Designing a minibinder for the helical surface of a phage protein

The surface this minibinder covers on its target, a phage protein, is almost entirely helical, with a hydrophobic patch bordered by charged and polar side chains. All structures and binding outcomes here are computed predictions, and none comes from an assay.

Target sequence: MTDAPETYLFTPQEQAAHDIAQREQQKRADDDLKSVMSTEEGRRFMWRLLTESNVFGSSFSADPYLTAFKEGCRNFGLQMFEGLHRVCPELYALMADEAAKQQEKQS

Starting binder: MKKLLKKGLKIVLFFIESQASQSQKEIREESLKEAKERYEEKEADPNLTEDDIVAFVFQATGGFQMKLQ

Computed backbone of the complex, before any changes:
């Protein structure tokens, strides 16, 4: 049956307040992202989230439920990937370089 | 618990909430409620680990997407 999309319709004032709250939440998330990315430990953590979210791999599978699971995880990773490149592109480059050097040592 | 892990948990909740707003609406609100409840449990957990945060993400994103199938 139809979900309650009608209950999500806002007056112009409610829409404006919702937009402001959303922008503030985004700003706080961006600031937190910068903070985590400012340390090597934070960059290792964020790199793990990206790689385990399968951003750099395929979701293909013969099992449609496993494919859906992988796509859900990948969509999360892609949103994080976008945020990293928008908010701290130079720290992303540093993170990727650190990850490449770490993998070289472990192989 | 390290400040890094608490901040990391907060960041991943933000992205989970952003992804869910792009999902099918009929189960979105139940999924977000479950995710917020788990977030609060993890935030209060003195033994929180990176593995716990990764598991939380996968349940809230991949697990949710599987339910839509």
């Amino acid at each position: 049956m139809t979900d309650a999309p009608e209950t999500y319709l806002f007056t112009p004032q409610e829409q404006a307040a919702h937009d402001i709250a959303q922008r503030e939440q985004q700003k706080r998330a961006d600031d937190d992202l910068k903070s985590v990315m400012s340390t090597e430990e934070g960059r290792r953590f964020m790199w793990r989230l990206l790689t385990e979210s399968n951003v750099f791999g395929s979701s293909f599978s013969a099992d449609p439920y496993l494919t859906a699971f992988k796509e859900g995880c990948r969509n999360f990773g892609l949103q994080m990937f976008e945020g990293l490149h928008r908010v701290c592109p130079e720290l992303y480059a540093l993170m990727a370089d650190e990850a490449a050097k770490q993998q070289e040592k472990q192989s | 618990m390290k400040k890094l892990l608490k901040k990391g948990l907060k960041i991943v909740l933000f992205f989970i909430e952003s992804q869910a707003s792009q999902s099918q609406k009929e189960i979105r609100e139940e999924s977000l409620k479950e995710a917020k409840e788990r977030y609060e449990e993890k935030e209060a957990d003195p033994n929180l680990t990176e593995d716990d945060i990764v598991a939380f993400v996968f349940q809230a994103t991949g697990g949710f997407q599987m339910k839509l199938q």

The binder's first helix lies against target residues including Ala29, Val36 and Phe76. Its third helix also reaches Phe76, along with Phe45, Arg48 and the stretch from Tyr65 to Cys73. Each mutant is compared with the parent, meaning the best design so far, and swaps carry forward only where stated.

1. Changing binder glutamate 50 to aspartate reduces predicted binding. Glu50 rests against target Phe45 and forms a salt bridge with Arg48, whereas Asp50 hardly reaches either. The charge is the same, so the likely problem is the shorter side chain.

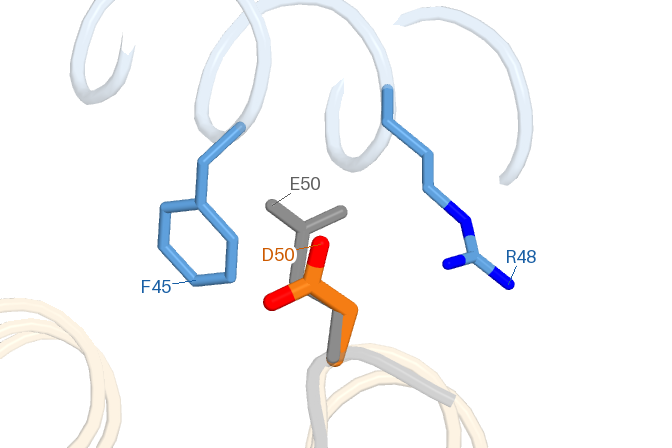
Glutamate 50 to aspartate beside target Phe45 and Arg48, with the old side chain gray, the new one orange and target residues blue. Each close-up shows one of several predicted models, with close polar atoms joined by dashes; only those that persist from model to model count as bonds in the text.

2. With phenylalanine 14 to histidine, predicted affinity falls. Phe14 lies across target Gln25, Gln26 and Ala29. Histidine keeps Ala29 and hydrogen-bonds to Gln26 but loses Gln25. The new bond apparently does not repay the packing given up by a smaller, more polar ring.

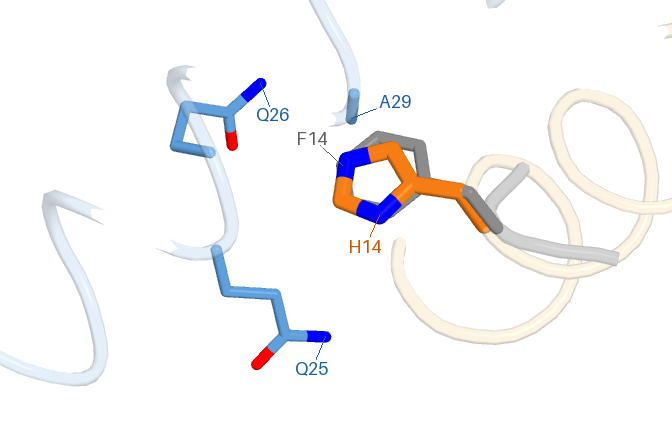
Phenylalanine 14 to histidine, with target Gln25, Gln26 and Ala29.

3. A mutant combining phenylalanine 14 to valine and glutamate 26 to phenylalanine is expected to be a weaker binder. Val14 loses target Gln26, while Phe26 gives the binder's second helix a contact with target Asn75. Binder Gln65 also loses target Ala68 and Gly72. Either swap could be responsible.

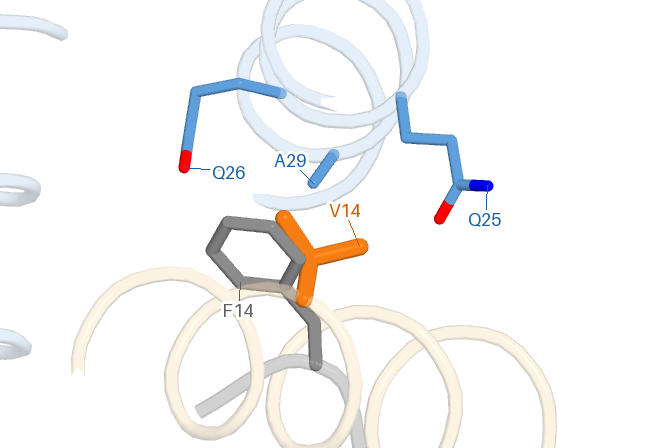
Phenylalanine 14 to valine, with target Gln25, Gln26 and Ala29.

4. Predicted binding is improved by glycine 8 to alanine, and this mutant becomes the parent. Glycine only grazes target Phe45, while alanine's methyl group sits against the ring, which binder Val54 now contacts too. Filling a small hydrophobic gap probably helps, as may alanine's greater preference for helices.

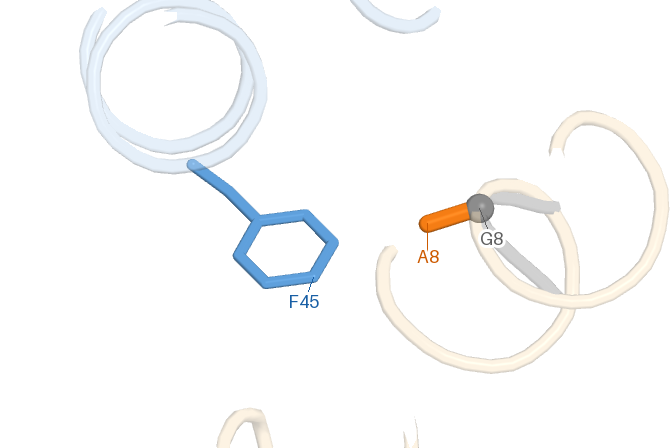
Glycine 8 to alanine next to target Phe45.

5. Swapping glutamine 65 to methionine leaves predicted binding essentially unchanged, so the parent stays. Gln65 touches target Ala68 and Gly72, and methionine keeps only Gly72. Elsewhere, binder Glu17 gains a hydrogen bond to target Gln25. The glutamine amide seems dispensable when a similarly long, flexible side chain replaces it.

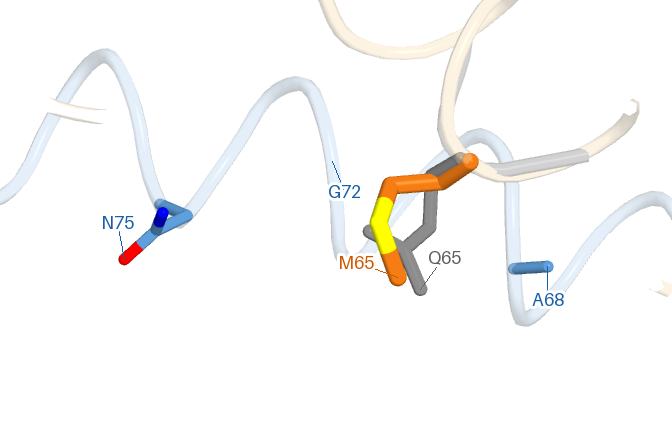
Glutamine 65 to methionine, with target Ala68, Gly72 and Asn75.

6. Valine 12 to phenylalanine is predicted to destabilize the complex. Valine touches target Phe76, and the new ring also reaches Phe45, Met46, Leu49 and Met80. However, packing is lost between binder Lys7 and target Ser35, and between binder Val54 and target Arg48. The bulky ring may crowd the interface at its neighbors' expense.

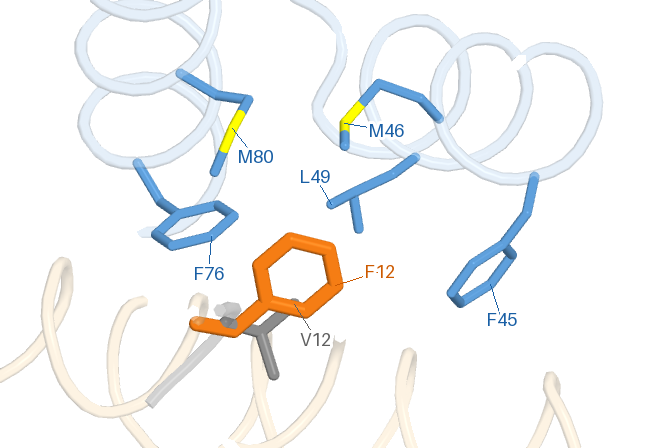
Valine 12 to phenylalanine among target Phe45, Met46, Leu49, Phe76 and Met80.

7. Predicted affinity falls when isoleucine 11 to valine is paired with isoleucine 16 to alanine. Val11 keeps target Asp32 and Leu33 but no longer reaches Val36, and Ala16 retains little contact with target Phe76. Both swaps remove hydrophobic surface, a plausible cost that this mutant cannot divide between them.

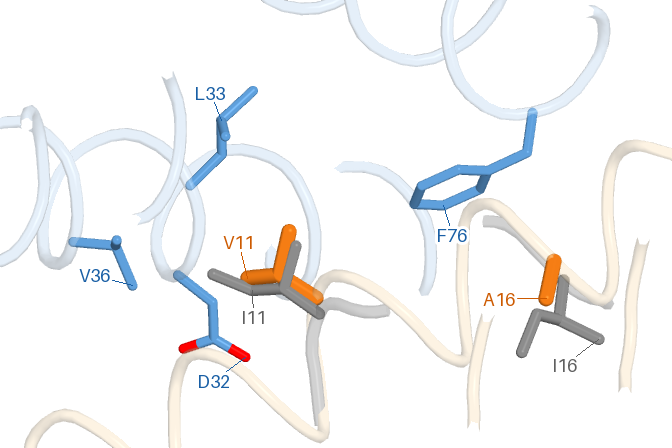
Isoleucine 11 to valine and isoleucine 16 to alanine, with target Asp32, Leu33, Val36 and Phe76.

8. After phenylalanine 15 to tyrosine, predicted binding is about the same, and the swap is not kept. Both rings lie against target Phe76, Gln79 and Met80. The site seems to have room for the hydroxyl without making use of it.

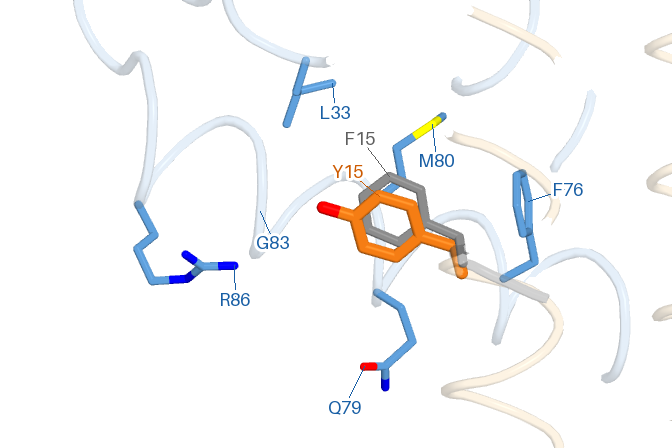
Phenylalanine 15 to tyrosine, with target residues including Phe76, Gln79 and Met80.

9. Isoleucine 11 to lysine reduces predicted binding. Lysine keeps target Asp32 and Val36 and adds a hydrogen bond to Ser35, but gives up Leu33. The binder shifts on the target, and its Leu4 loses target Val36 and Gly42. Even with an aspartate nearby, this position appears to prefer a hydrophobic side chain.

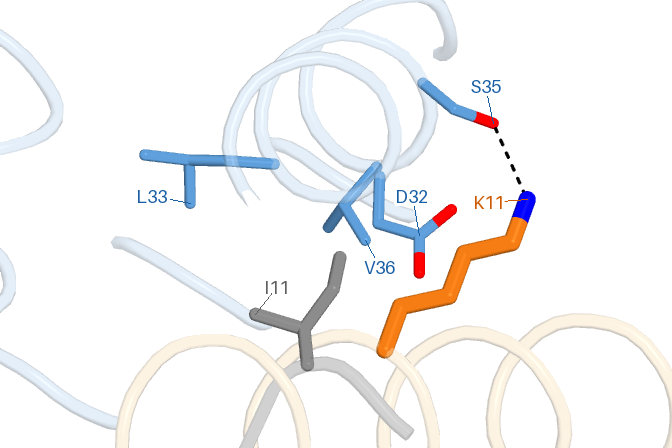
Isoleucine 11 to lysine, with target Asp32, Leu33, Ser35 and Val36.

10. With glutamine 65 to isoleucine, predicted affinity falls sharply. Glutamine's contacts with target Ala68 and Gly72 vanish with no lasting replacement, and binder Gln69 also loses Ala68. Since methionine is tolerated, the trouble is more likely isoleucine's shorter, branched shape than its hydrophobicity.

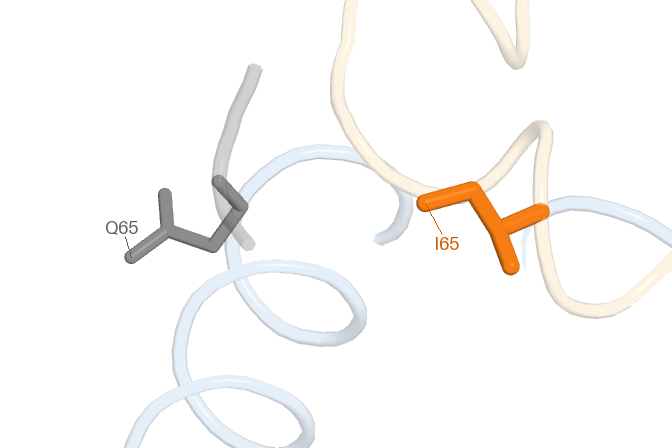
Glutamine 65 to isoleucine, with the old binder superimposed on the new pose.

11. Together, valine 12 to leucine and phenylalanine 15 to arginine are predicted to destabilize the complex greatly. Leu12 adds target Leu49 to the Phe76 contact. Arg15 keeps target Phe76 and Met80 and forms a salt bridge with Asp30, but loses Gln79 and sits near the positively charged Arg86. Repulsion, loss of the aromatic ring and crowding at position 12 could all contribute.

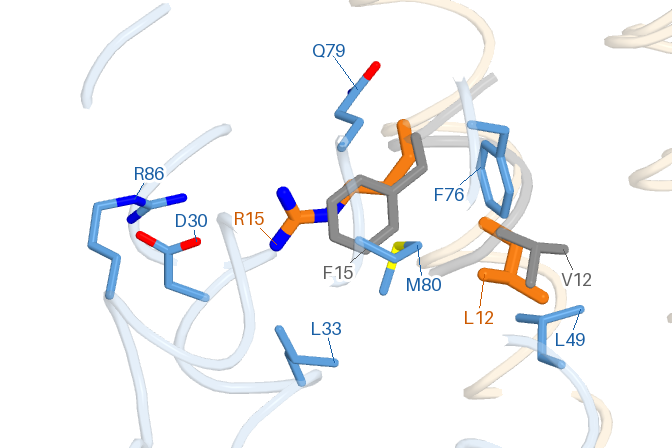
Valine 12 to leucine and phenylalanine 15 to arginine, with target residues including Asp30, Leu49, Phe76 and Arg86.

12. Predicted affinity rises with glutamine 19 to serine, which is carried forward. In the parent, Gln19 lies against target Gln79. Serine touches target Asn75 instead, and neighboring binder Ser18 takes up Gln79. A smaller side chain may let this end of the helix settle more comfortably.

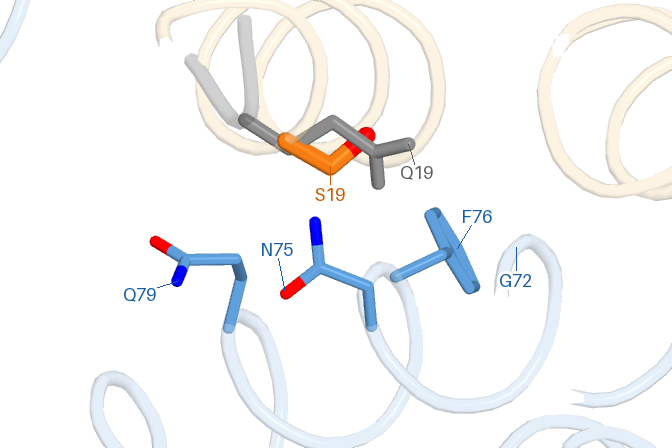
Glutamine 19 to serine, with target Gly72, Asn75, Phe76 and Gln79.

13. The mutant with tyrosine 39 to phenylalanine and aspartate 45 to asparagine is expected to be a stronger binder, and both swaps join the parent. Binder position 39 is in the second helix and position 45 is in a loop. Neither contacts the target consistently before or after, so the contacts do not explain the gain, and neither swap can be credited alone.

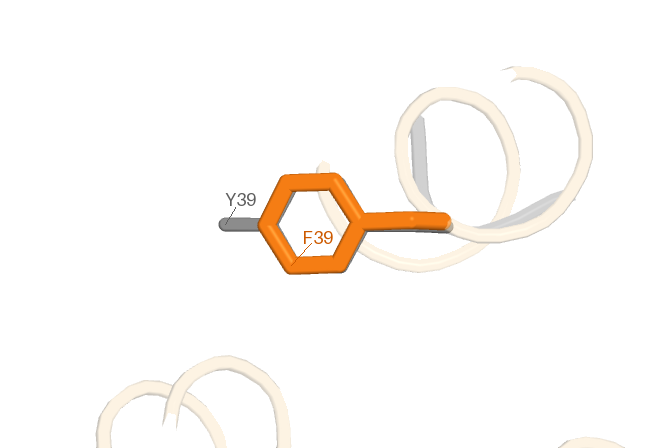
Tyrosine 39 to phenylalanine, with no target residue near enough to show.

14. Combining phenylalanine 14 to leucine with phenylalanine 58 to valine greatly reduces predicted binding. Leu14 keeps target Ala29 and trades Gln25 and Gln26 for Asp32. On the third helix, Val58 holds target Cys73 but loses Glu52 and Ser53. Removing a broad ring from both contacting helices probably loosens the fit, though each swap's share is unknown.

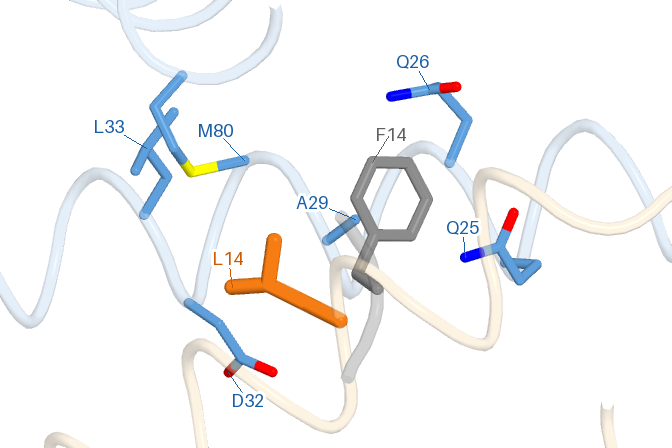
Phenylalanine 14 to leucine, with target residues including Gln25, Gln26, Ala29 and Asp32.

15. Alanine 8 to aspartate is expected to give a much weaker binder. Aspartate still meets target Phe45, but binder Ile53 loses that ring. Moving a carboxylate out of water and against a hydrophobic surface is probably costly, and a new salt bridge from binder Lys10 to target Asp32 does not compensate.

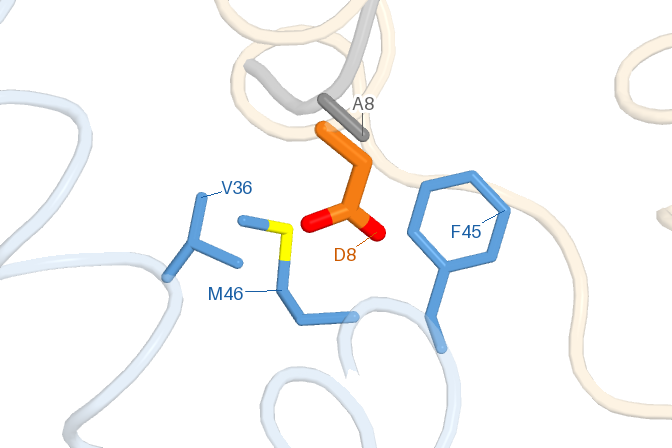
Alanine 8 to aspartate, with target Val36, Phe45 and Met46.

16. Predicted affinity holds roughly steady with phenylalanine 14 to tyrosine, so the parent is retained. The ring keeps target Ala29, leaves Gln25 and Gln26 for Asp30, Leu33 and Met80, and hydrogen-bonds to Arg86. Binder Glu17 also gains a salt bridge with target Arg28. This looks like a different arrangement of similar worth.

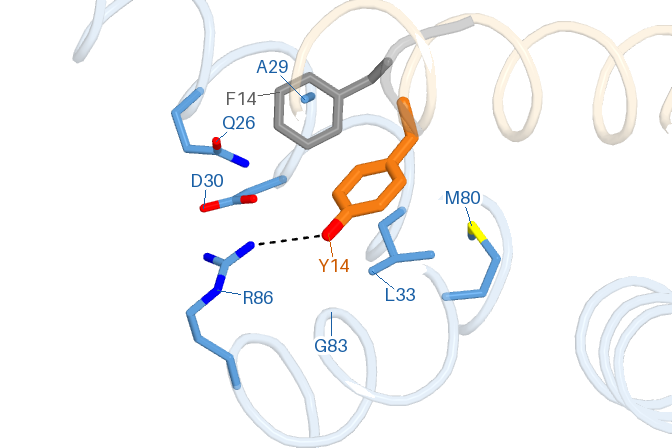
Phenylalanine 14 to tyrosine, with target residues including Ala29, Asp30, Leu33, Met80 and Arg86.

17. Isoleucine 11 to valine plus phenylalanine 14 to methionine leaves predicted binding about unchanged, and neither is kept. Val11 again loses target Val36, Met14 retains only Ala29, and binder Phe15 picks up target Leu33. This tolerance hints that Ala16 is the costlier swap in mutant 7, although the parents and accompanying swaps differ.

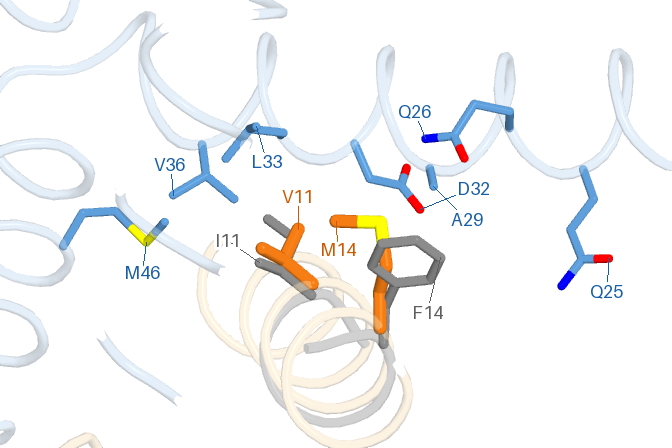
Isoleucine 11 to valine and phenylalanine 14 to methionine, with target residues including Ala29, Asp32, Leu33 and Val36.

The best design is mutant 13, which carries glycine 8 to alanine, glutamine 19 to serine, tyrosine 39 to phenylalanine and aspartate 45 to asparagine. Its predicted binding is greatly improved over the start, and its interface is modelled with confidence.

Final binder: MKKLLKKALKIVLFFIESSASQSQKEIREESLKEAKERFEEKEANPNLTEDDIVAFVFQATGGFQMKLQ

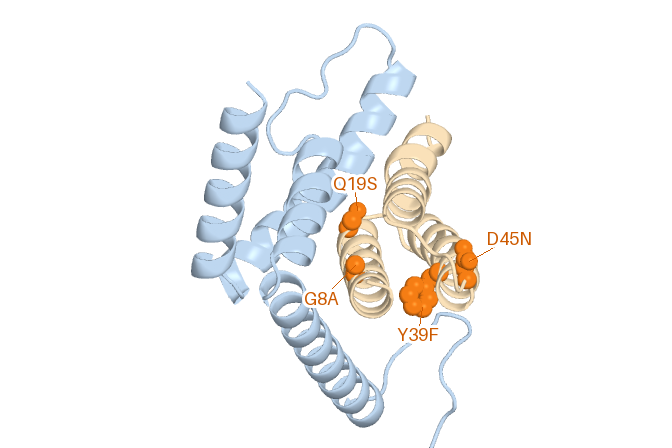
The final complex, with the target pale blue, the binder pale orange and side chains that differ from the start as orange spheres.

Against this target, the predictions favor closely fitted hydrophobic side chains around its Phe45 and Phe76. Binder Ala8, Ile53 and Val54 cover the former, while Val12, Phe15, Ile16, Val57 and Thr61 surround the latter. Of the residues tried, alanine does best at position 8 and valine at 12, while 15 accepts phenylalanine or tyrosine. Position 11 is best left hydrophobic, and 14 suits phenylalanine or tyrosine, with methionine tolerated alongside Val11. Ile16 and Phe58 look worth keeping, though that evidence comes from paired swaps.

Around this core, the predictions favor a glutamate at binder position 50 to reach target Arg48, a small serine at 19, a long glutamine or methionine at 65 and, away from the interface, Phe39 and Asn45 together. They argue against aspartate at 8 or 50, lysine at 11, extra bulk at 12, histidine at 14, isoleucine at 65 and possibly arginine at 15. An added hydrogen bond or salt bridge is not reason enough to give up a good hydrophobic fit.